# A minibinder against a DUF59 domain

The target is a DUF59 domain-containing protein from Desulfobacterales, possibly just one domain of it. The binding site spans a helical surface, neighbouring loops and the edge of a β-strand.

Target sequence: MENIIQEKIDMVLDRIKDPQSGMTILQLGLVKKIRYVEKRRKLIVFFNRLGHCKACCAALNMVMLADFENAINEGLKAEFPQFSIAFTDSPNI

Starting binder: DEELIEEYSEEARRIVEAFMDESVRGSILISILERLIRRYLRAARRIKNKESRKRLKRLIRLFIIILFYLNRGRRRRIEYEYEEEEN

The two are predicted to dock like this:
Amino acid sequence: MENIIQEKIDMVLDRIKDPQSGMTILQLGLVKKIRYVEKRRKLIVFFNRLGHCKACCAALNMVMLADFENAINEGLKAEFPQFSIAFTDSPNI
Amino acid sequence: DEELIEEYSEEARRIVEAFMDESVRGSILISILERLIRRYLRAARRIKNKESRKRLKRLIRLFIIILFYLNRGRRRRIEYEYEEEEN
């Protein structure tokens, strides 16, 4: 069951491409973690941080992540229509 | 404004060439990219001309892509957490 969920999410992330590089979200490594909360019907997407460089993380938010949030939200909603999608770049806590 | 963006574009071209040619060690290139992103981000926040700001953001985006590529070995796998009830 968990493998099926992982495969569905991986498929969604692998078909969303960055127009500048041609790489998919999965290939770029933008997503660090997915938290699947079944009872609350929630998917929480954790983006990777660019090391300890705060300016780099701010730049990533400014130039890239907003566009991908929309695409990820649409793609995941299609596969999990009863789920809400949330995004964060917070550490695992 | 226009002169600054042209200078940054020329600089970015040289960075891309260094990346593509593998003429600079990856760890050194990462350090350079971090410094350039900081500087370009400050400039992007101050520039009021929409077209100039868009051009600068595109250069920053390119640096971000290169940074992800240089770090790709550490970020290949998504962690999956499955929760039935908690938080």
């Amino acid at each position: 069951m968990e493998n099926i969920i992982q495969e569905k999410i991986d498929m969604v992330l692998d078909r969303i491409k960055d127009p500048q590089s041609g790489m998919t979200i999965l290939q770029l490594g933008l997503v660090k973690k997915i938290r699947y909360v079944e009872k609350r019907r929630k998917l929480i997407v954790f983006f990777n941080r660019l090391g300890h460089c705060k300016a780099c993380c701010a730049a990533l938010n400014m130039v890239m992540l907003a566009d991908f949030e929309n695409a990820i939200n649409e793609g995941l909603k299609a596969e999990f229509p009863q789920f809400s999608i949330a995004f964060t770049d917070s550490p695992n806590i | 404004d226009e002169e600054l963006i042209e200078e940054y574009s020329e600089e970015a071209r040289r960075i891309v060439e260094a990346f593509m040619d593998e003429s600079v060690r990856g760890s050194i290139l990462i350090s350079i990219l971090e410094r350039l992103i900081r500087r370009y981000l400050r400039a992007a926040r101050r520039i009021k001309n929409k077209e100039s700001r868009k051009r600068l953001k595109r250069l920053i985006r390119l640096f971000i892509i290169i940074l992800f590529y240089l770090n790709r070995g550490r970020r290949r796998r998504i962690e999956y957490e499955y929760e039935e009830e908690e938080n």

The 87-residue binder lays helices 2 and 3 against the target, then runs through a loop into a strand paired with the target's. All structures and outcomes here come from computation, not experiment. Each variant changes the binder and is compared with the reference, the best design so far.

## Helix 3, the loop and the strand

What happens with R61E/Y80F?

Prediction: Affinity falls sharply, and the model cannot place the binder reliably. In helix 3, R61 formed a salt bridge with target D18 and hydrogen bonds to Q20 and the V63 backbone; glutamate would face a like charge. In the loop, phenylalanine lacks the hydroxyl Y80 offered target D10. Either change could be responsible.

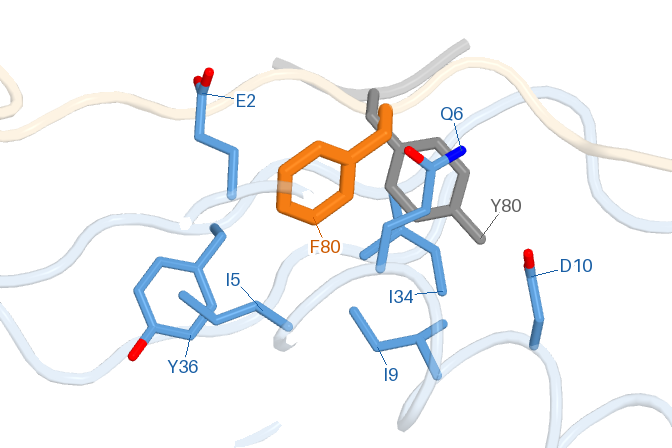
Y80F, with the old side chain gray, the new one orange and target residues, including Q6, I9, D10 and I34, blue. Here and below, any dashes link polar atoms that lie close in one sampled model; the discussion ignores those that don't recur across predictions.

How does Y82V/E85V, in the strand, compare?

Prediction: Affinity holds steady. V82 keeps target E2 but gives up I5 and Y36, while position 85, which only grazed target K39, disengages. Binder E83 also loses its salt bridge to target R35, so these contacts seem dispensable here.

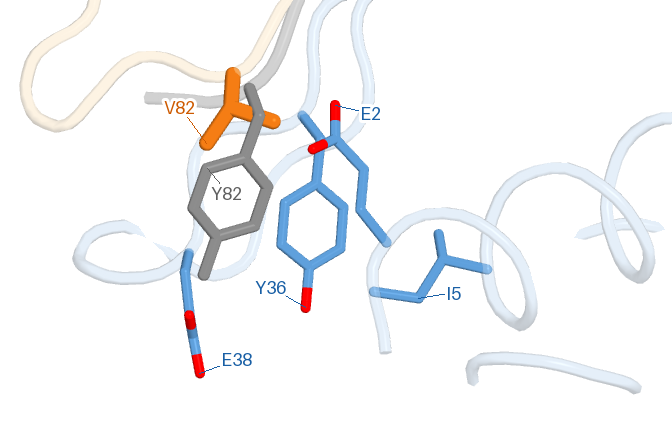
Y82V with target E2, I5, Y36 and E38.

What does L41F/R61A do?

Prediction: Affinity falls steeply, with no dependable binding arrangement. Phenylalanine enlarges a helix 2 side chain resting on target A55, A59 and M62, while alanine cannot reproduce R61's polar bonds. This variant cannot separate the two.

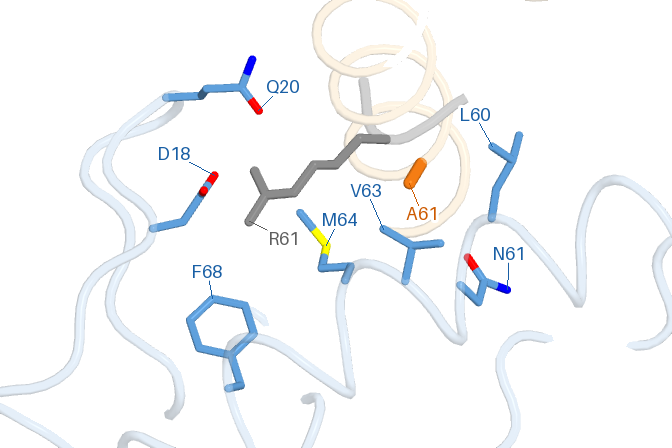
R61A near target D18, Q20, V63 and M64.

And Y80K/E81F?

Prediction: Affinity falls heavily, and the complex is uncertain. Lysine replaces a ring that lay against target Q6, I9 and I34, and phenylalanine cannot make E81's salt bridges to target K33 and R35. Both are plausible costs.

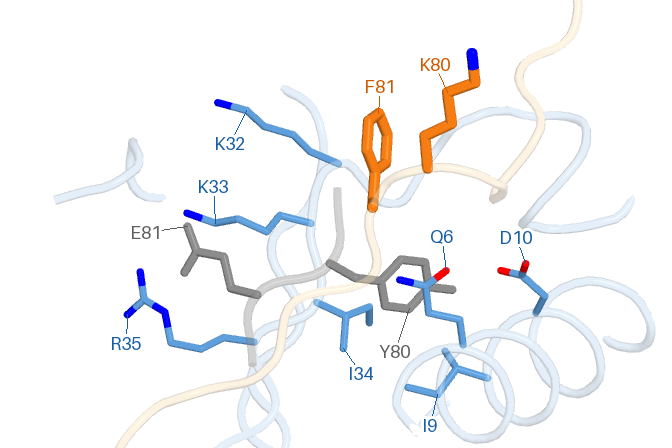
Y80K/E81F overlaid on the reference pose, with target I9, D10, K33, I34 and R35.

## The helical face and the strand edge

What follows from L41F/E83S?

Prediction: Affinity is essentially unchanged. F41 fits against target A58, A59 and M62, which points to R61A as the earlier problem. S83 loses the salt bridge to target R35 but keeps backbone hydrogen bonds with Y36 and E38, suggesting that strand pairing matters more than this charge.

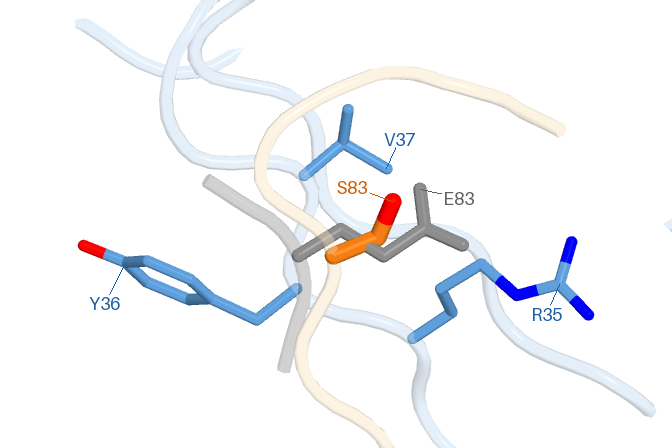
E83S beside target R35, Y36 and V37.

How does A44G/Y80R fare?

Prediction: Affinity falls. R80 forms a salt bridge with target D10 but leaves I9 and I34, so charge may be a poor substitute for the ring's hydrophobic contact. Position 44 stays off the interface, although glycine could destabilize helix 2.

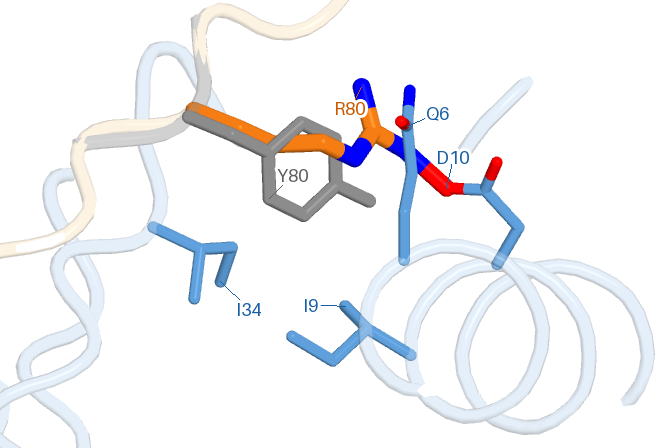
Y80R with target Q6, I9, D10 and I34.

What about I64K/L67I, both in helix 3?

Prediction: Affinity falls a long way, and no convincing complex emerges. I64 sat against target L50, L60 and M64, a greasy patch where lysine's charge would probably be costly. L67 also touched target L50, and its new branching may contribute.

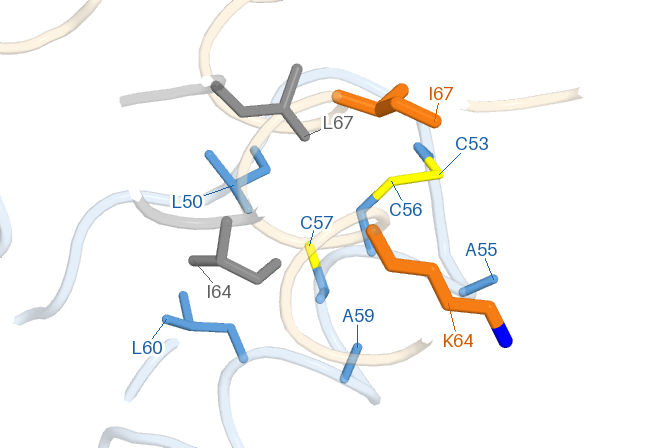
I64K/L67I overlaid on the reference pose, with target L50, C56, A59 and L60.

What is the effect of I64V/E83K?

Prediction: Affinity stays about level. V64 remains hydrophobic, keeping target L60 and M64 and trading L50 for A59. K83 brings a like charge near target R35, yet its backbone pairing survives, and a new salt bridge from binder E84 to target K39 may compensate.

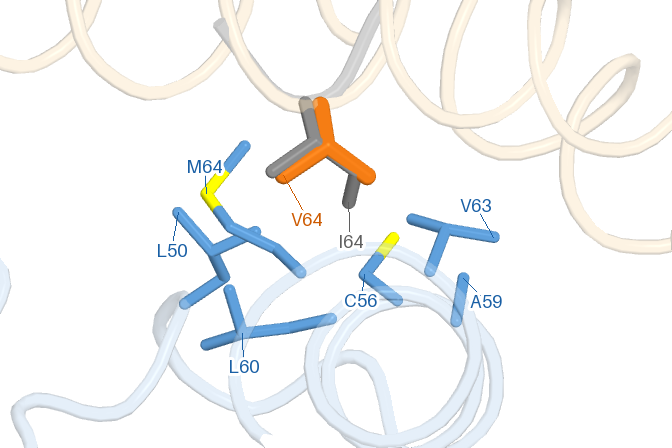
I64V among target L50, A59, L60 and M64.

Where does E81S/E83W leave the design?

Prediction: There is little change in affinity. The salt bridges to target K33 and R35 disappear, while backbone bonds to I34, Y36 and E38 persist. The strand appears to hold largely through its main chain.

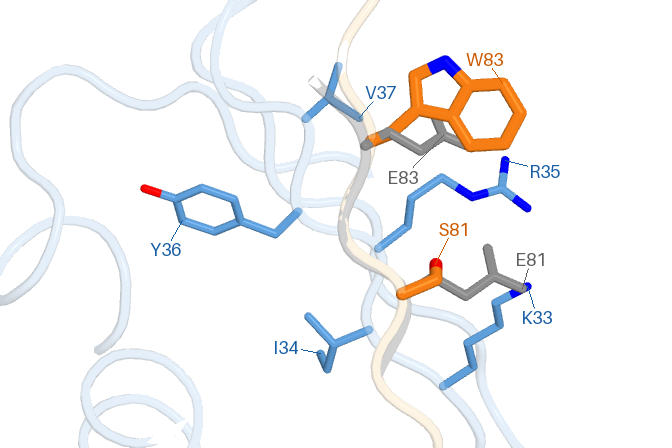
E81S/E83W along the target strand from K33 to V37.

## The loop and its neighbours

What comes of R77L/E81R?

Prediction: Affinity rises, and this variant becomes the reference. R77 only brushed target K32, whereas L77 settles against G29 and N48. The strand slides by two residues: R81 now pairs with the backbone of target K32 and I34, as E79 once did, despite the like charge of K33. Binder R72 also gains a hydrogen bond to the target L26 backbone. The new seating may explain the gain, but neither change is isolated.

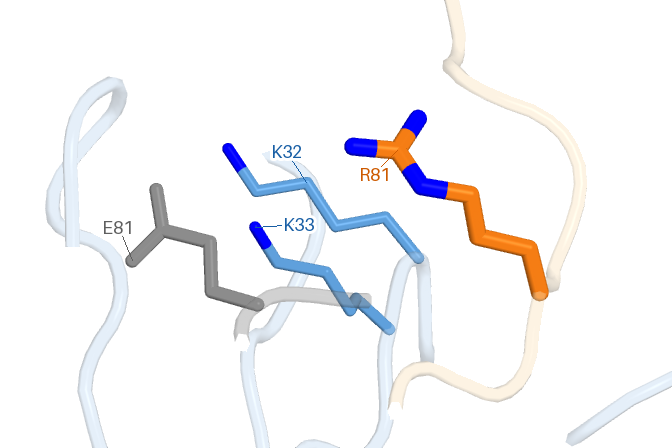
E81R by target K32 and K33, with the old binder overlaid on the new pose.

What does K54R/E85V do on this background?

Prediction: Affinity rises, so both changes join the reference. Position 54 stays clear of the target. The slide has brought position 85 onto the target strand, where valine, a good strand former, adds contact with V37 and a backbone bond to E38. Binder E86 extends the pairing to target K39. This may be why a variant carrying E85V gains now, though an indirect effect of K54R remains possible.

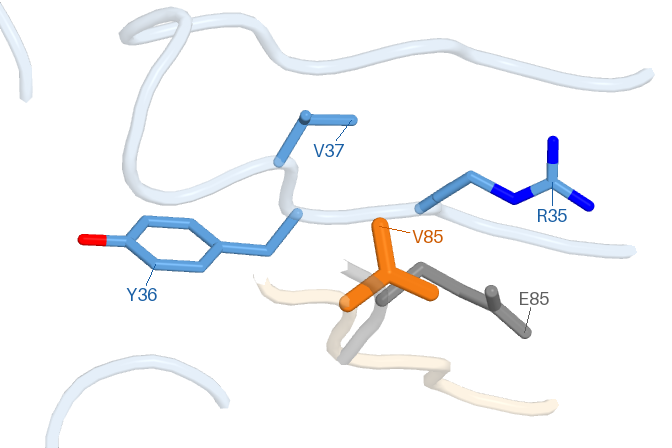
E85V against target R35, Y36 and V37.

How does the loop respond to L77I/E79H?

Prediction: Affinity falls. I77 leaves target G29 and N48 and merely skims L26, while position 79 remains marginal. Binder I78 also loses its backbone bond to target N48. Isoleucine's branching near the backbone may unsettle the loop, though histidine could share the blame.

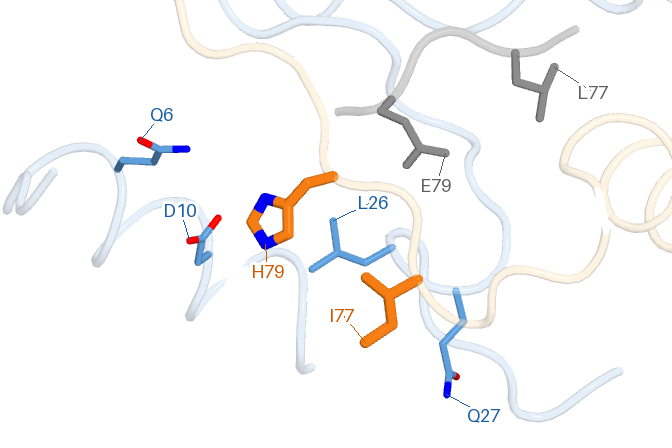
L77I/E79H near target Q6, D10, L26 and Q27, with the old binder overlaid on the new pose.

## Across the helices and the tail

What happens with R61A/Y82V?

Prediction: Affinity falls sharply. A61 touches target L60 and M64 but loses the bonds to D18, Q20 and V63. V82 keeps target Q6 and I9 but loses I5 and Y36. The binder repositions, with helix 2 leaving target C53 and C56. Y82V was tolerated before the strand slid, making R61A the likelier cause.

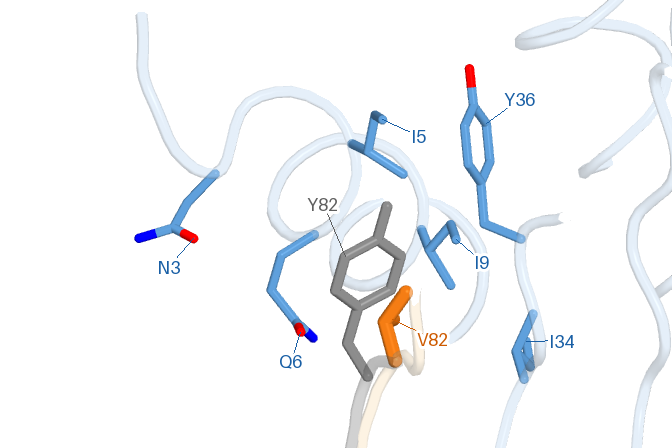
Y82V with target I5, Q6, I9 and Y36.

And I64L/Y80F?

Prediction: Affinity falls markedly, and the binder docks differently. In the reference, Y80 hydrogen-bonds to target D10 and nestles among L13, L26, V31 and I34; F80 moves to E2, I5 and Y36. L64 trades target L50 for A59, as the tolerated valine did, so the missing hydroxyl is the stronger suspect.

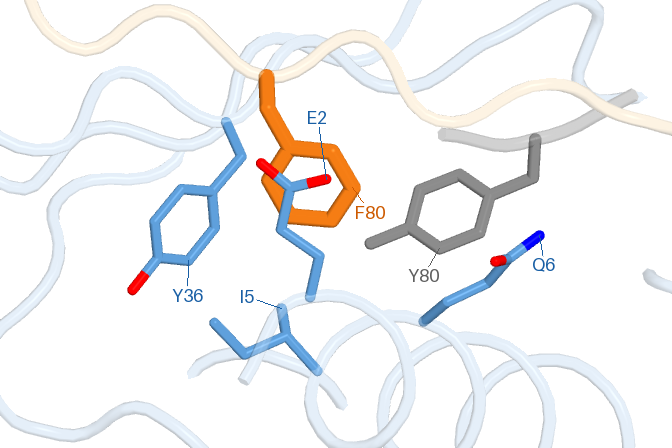
Y80F with target E2, I5, Q6 and Y36, the old binder overlaid on the new pose.

How does R61A/E84V compare?

Prediction: The fall in affinity is large. V84 removes a like charge near target E38 and retains Y36, but A61 again lacks arginine's polar bonds. Helix 2 loses the same contacts as with R61A/Y82V, suggesting that R61 holds the helices in place.

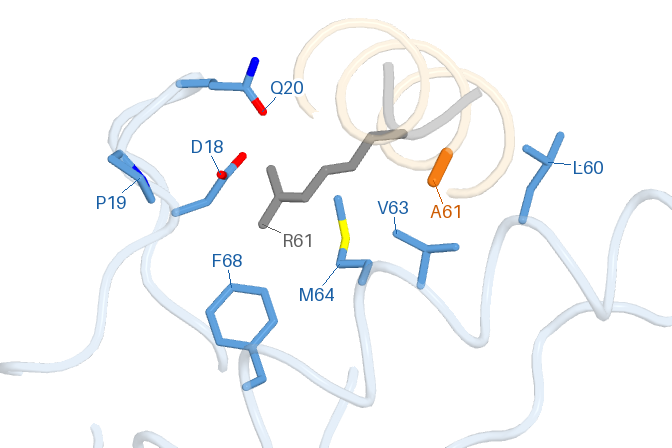
R61A with target D18, Q20, L60, V63 and M64.

What results from R38Q/R81L?

Prediction: Affinity falls severely, leaving the binder's placement in doubt. R38, in helix 2, lay against target A55, and R81 against K33 while pairing through its backbone. Leucine could in principle keep that pairing, so the contacts do not explain the loss.

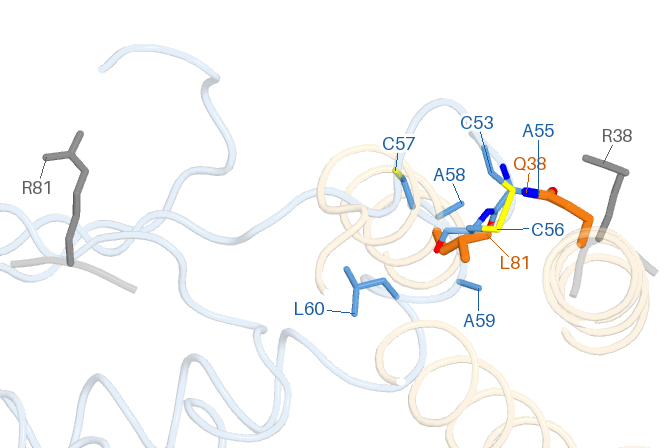
R38Q/R81L overlaid on the reference pose, with target C53, A55, C56 and A59.

What does I78E/E84V do?

Prediction: Affinity falls steeply. E78 gives up target K32 and the backbone bond to N48 for contact with Q27, and binder L77 loses its seat too. V84 stays beside target Y36 and E38. The disturbed loop is a likely cause, although both variants containing E84V fare badly.

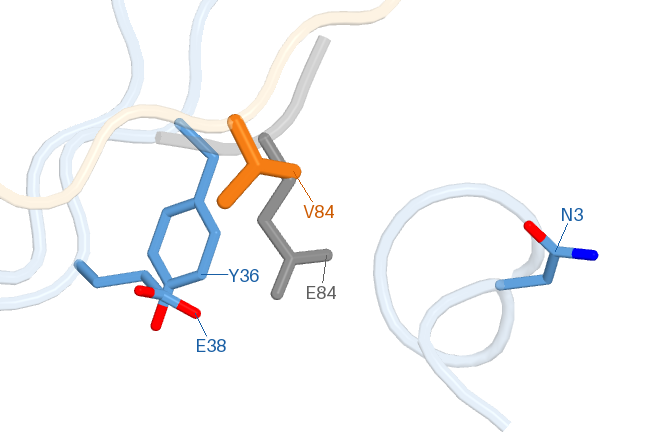
E84V near target N3, Y36 and E38.

## What this target wants

The best design carries K54R/R77L/E81R/E85V, and its predicted affinity is far above the starting binder's.

Final binder: DEELIEEYSEEARRIVEAFMDESVRGSILISILERLIRRYLRAARRIKNKESRRRLKRLIRLFIIILFYLNRGRRRLIEYRYEEVEN

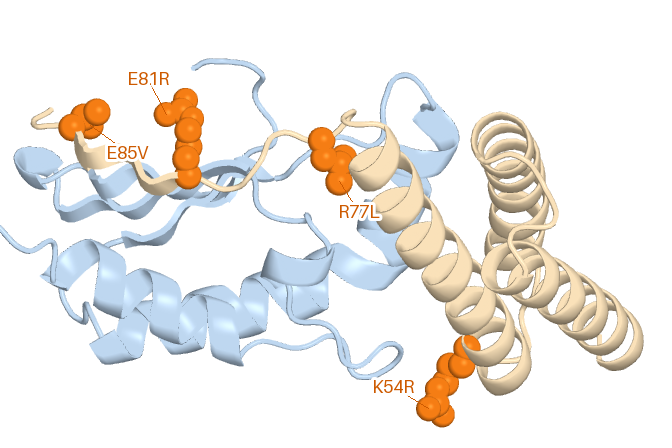
The final complex, with the target pale blue, the binder pale orange and the changed side chains as orange spheres.

On the helical face, the predictions favor arginine at binder position 61, reaching target D18, Q20 and the V63 backbone. They favor a hydrophobic residue at 64, isoleucine or valine, against the patch around target L60 and M64. Position 41 accepts leucine or phenylalanine.

In the loop, they favor tyrosine at 80, combining hydrophobic contact with a hydrogen bond to target D10, and L77 and I78 seated by target N48. Along the strand, they favor extended backbone pairing, with valine at 85 against target V37, over any particular salt bridge.

The models argue against replacing R61 or Y80, placing charge at 64 or 78, and the combinations L77I/E79H and R38Q/R81L. Because changes came in pairs, each single-position preference remains an inference.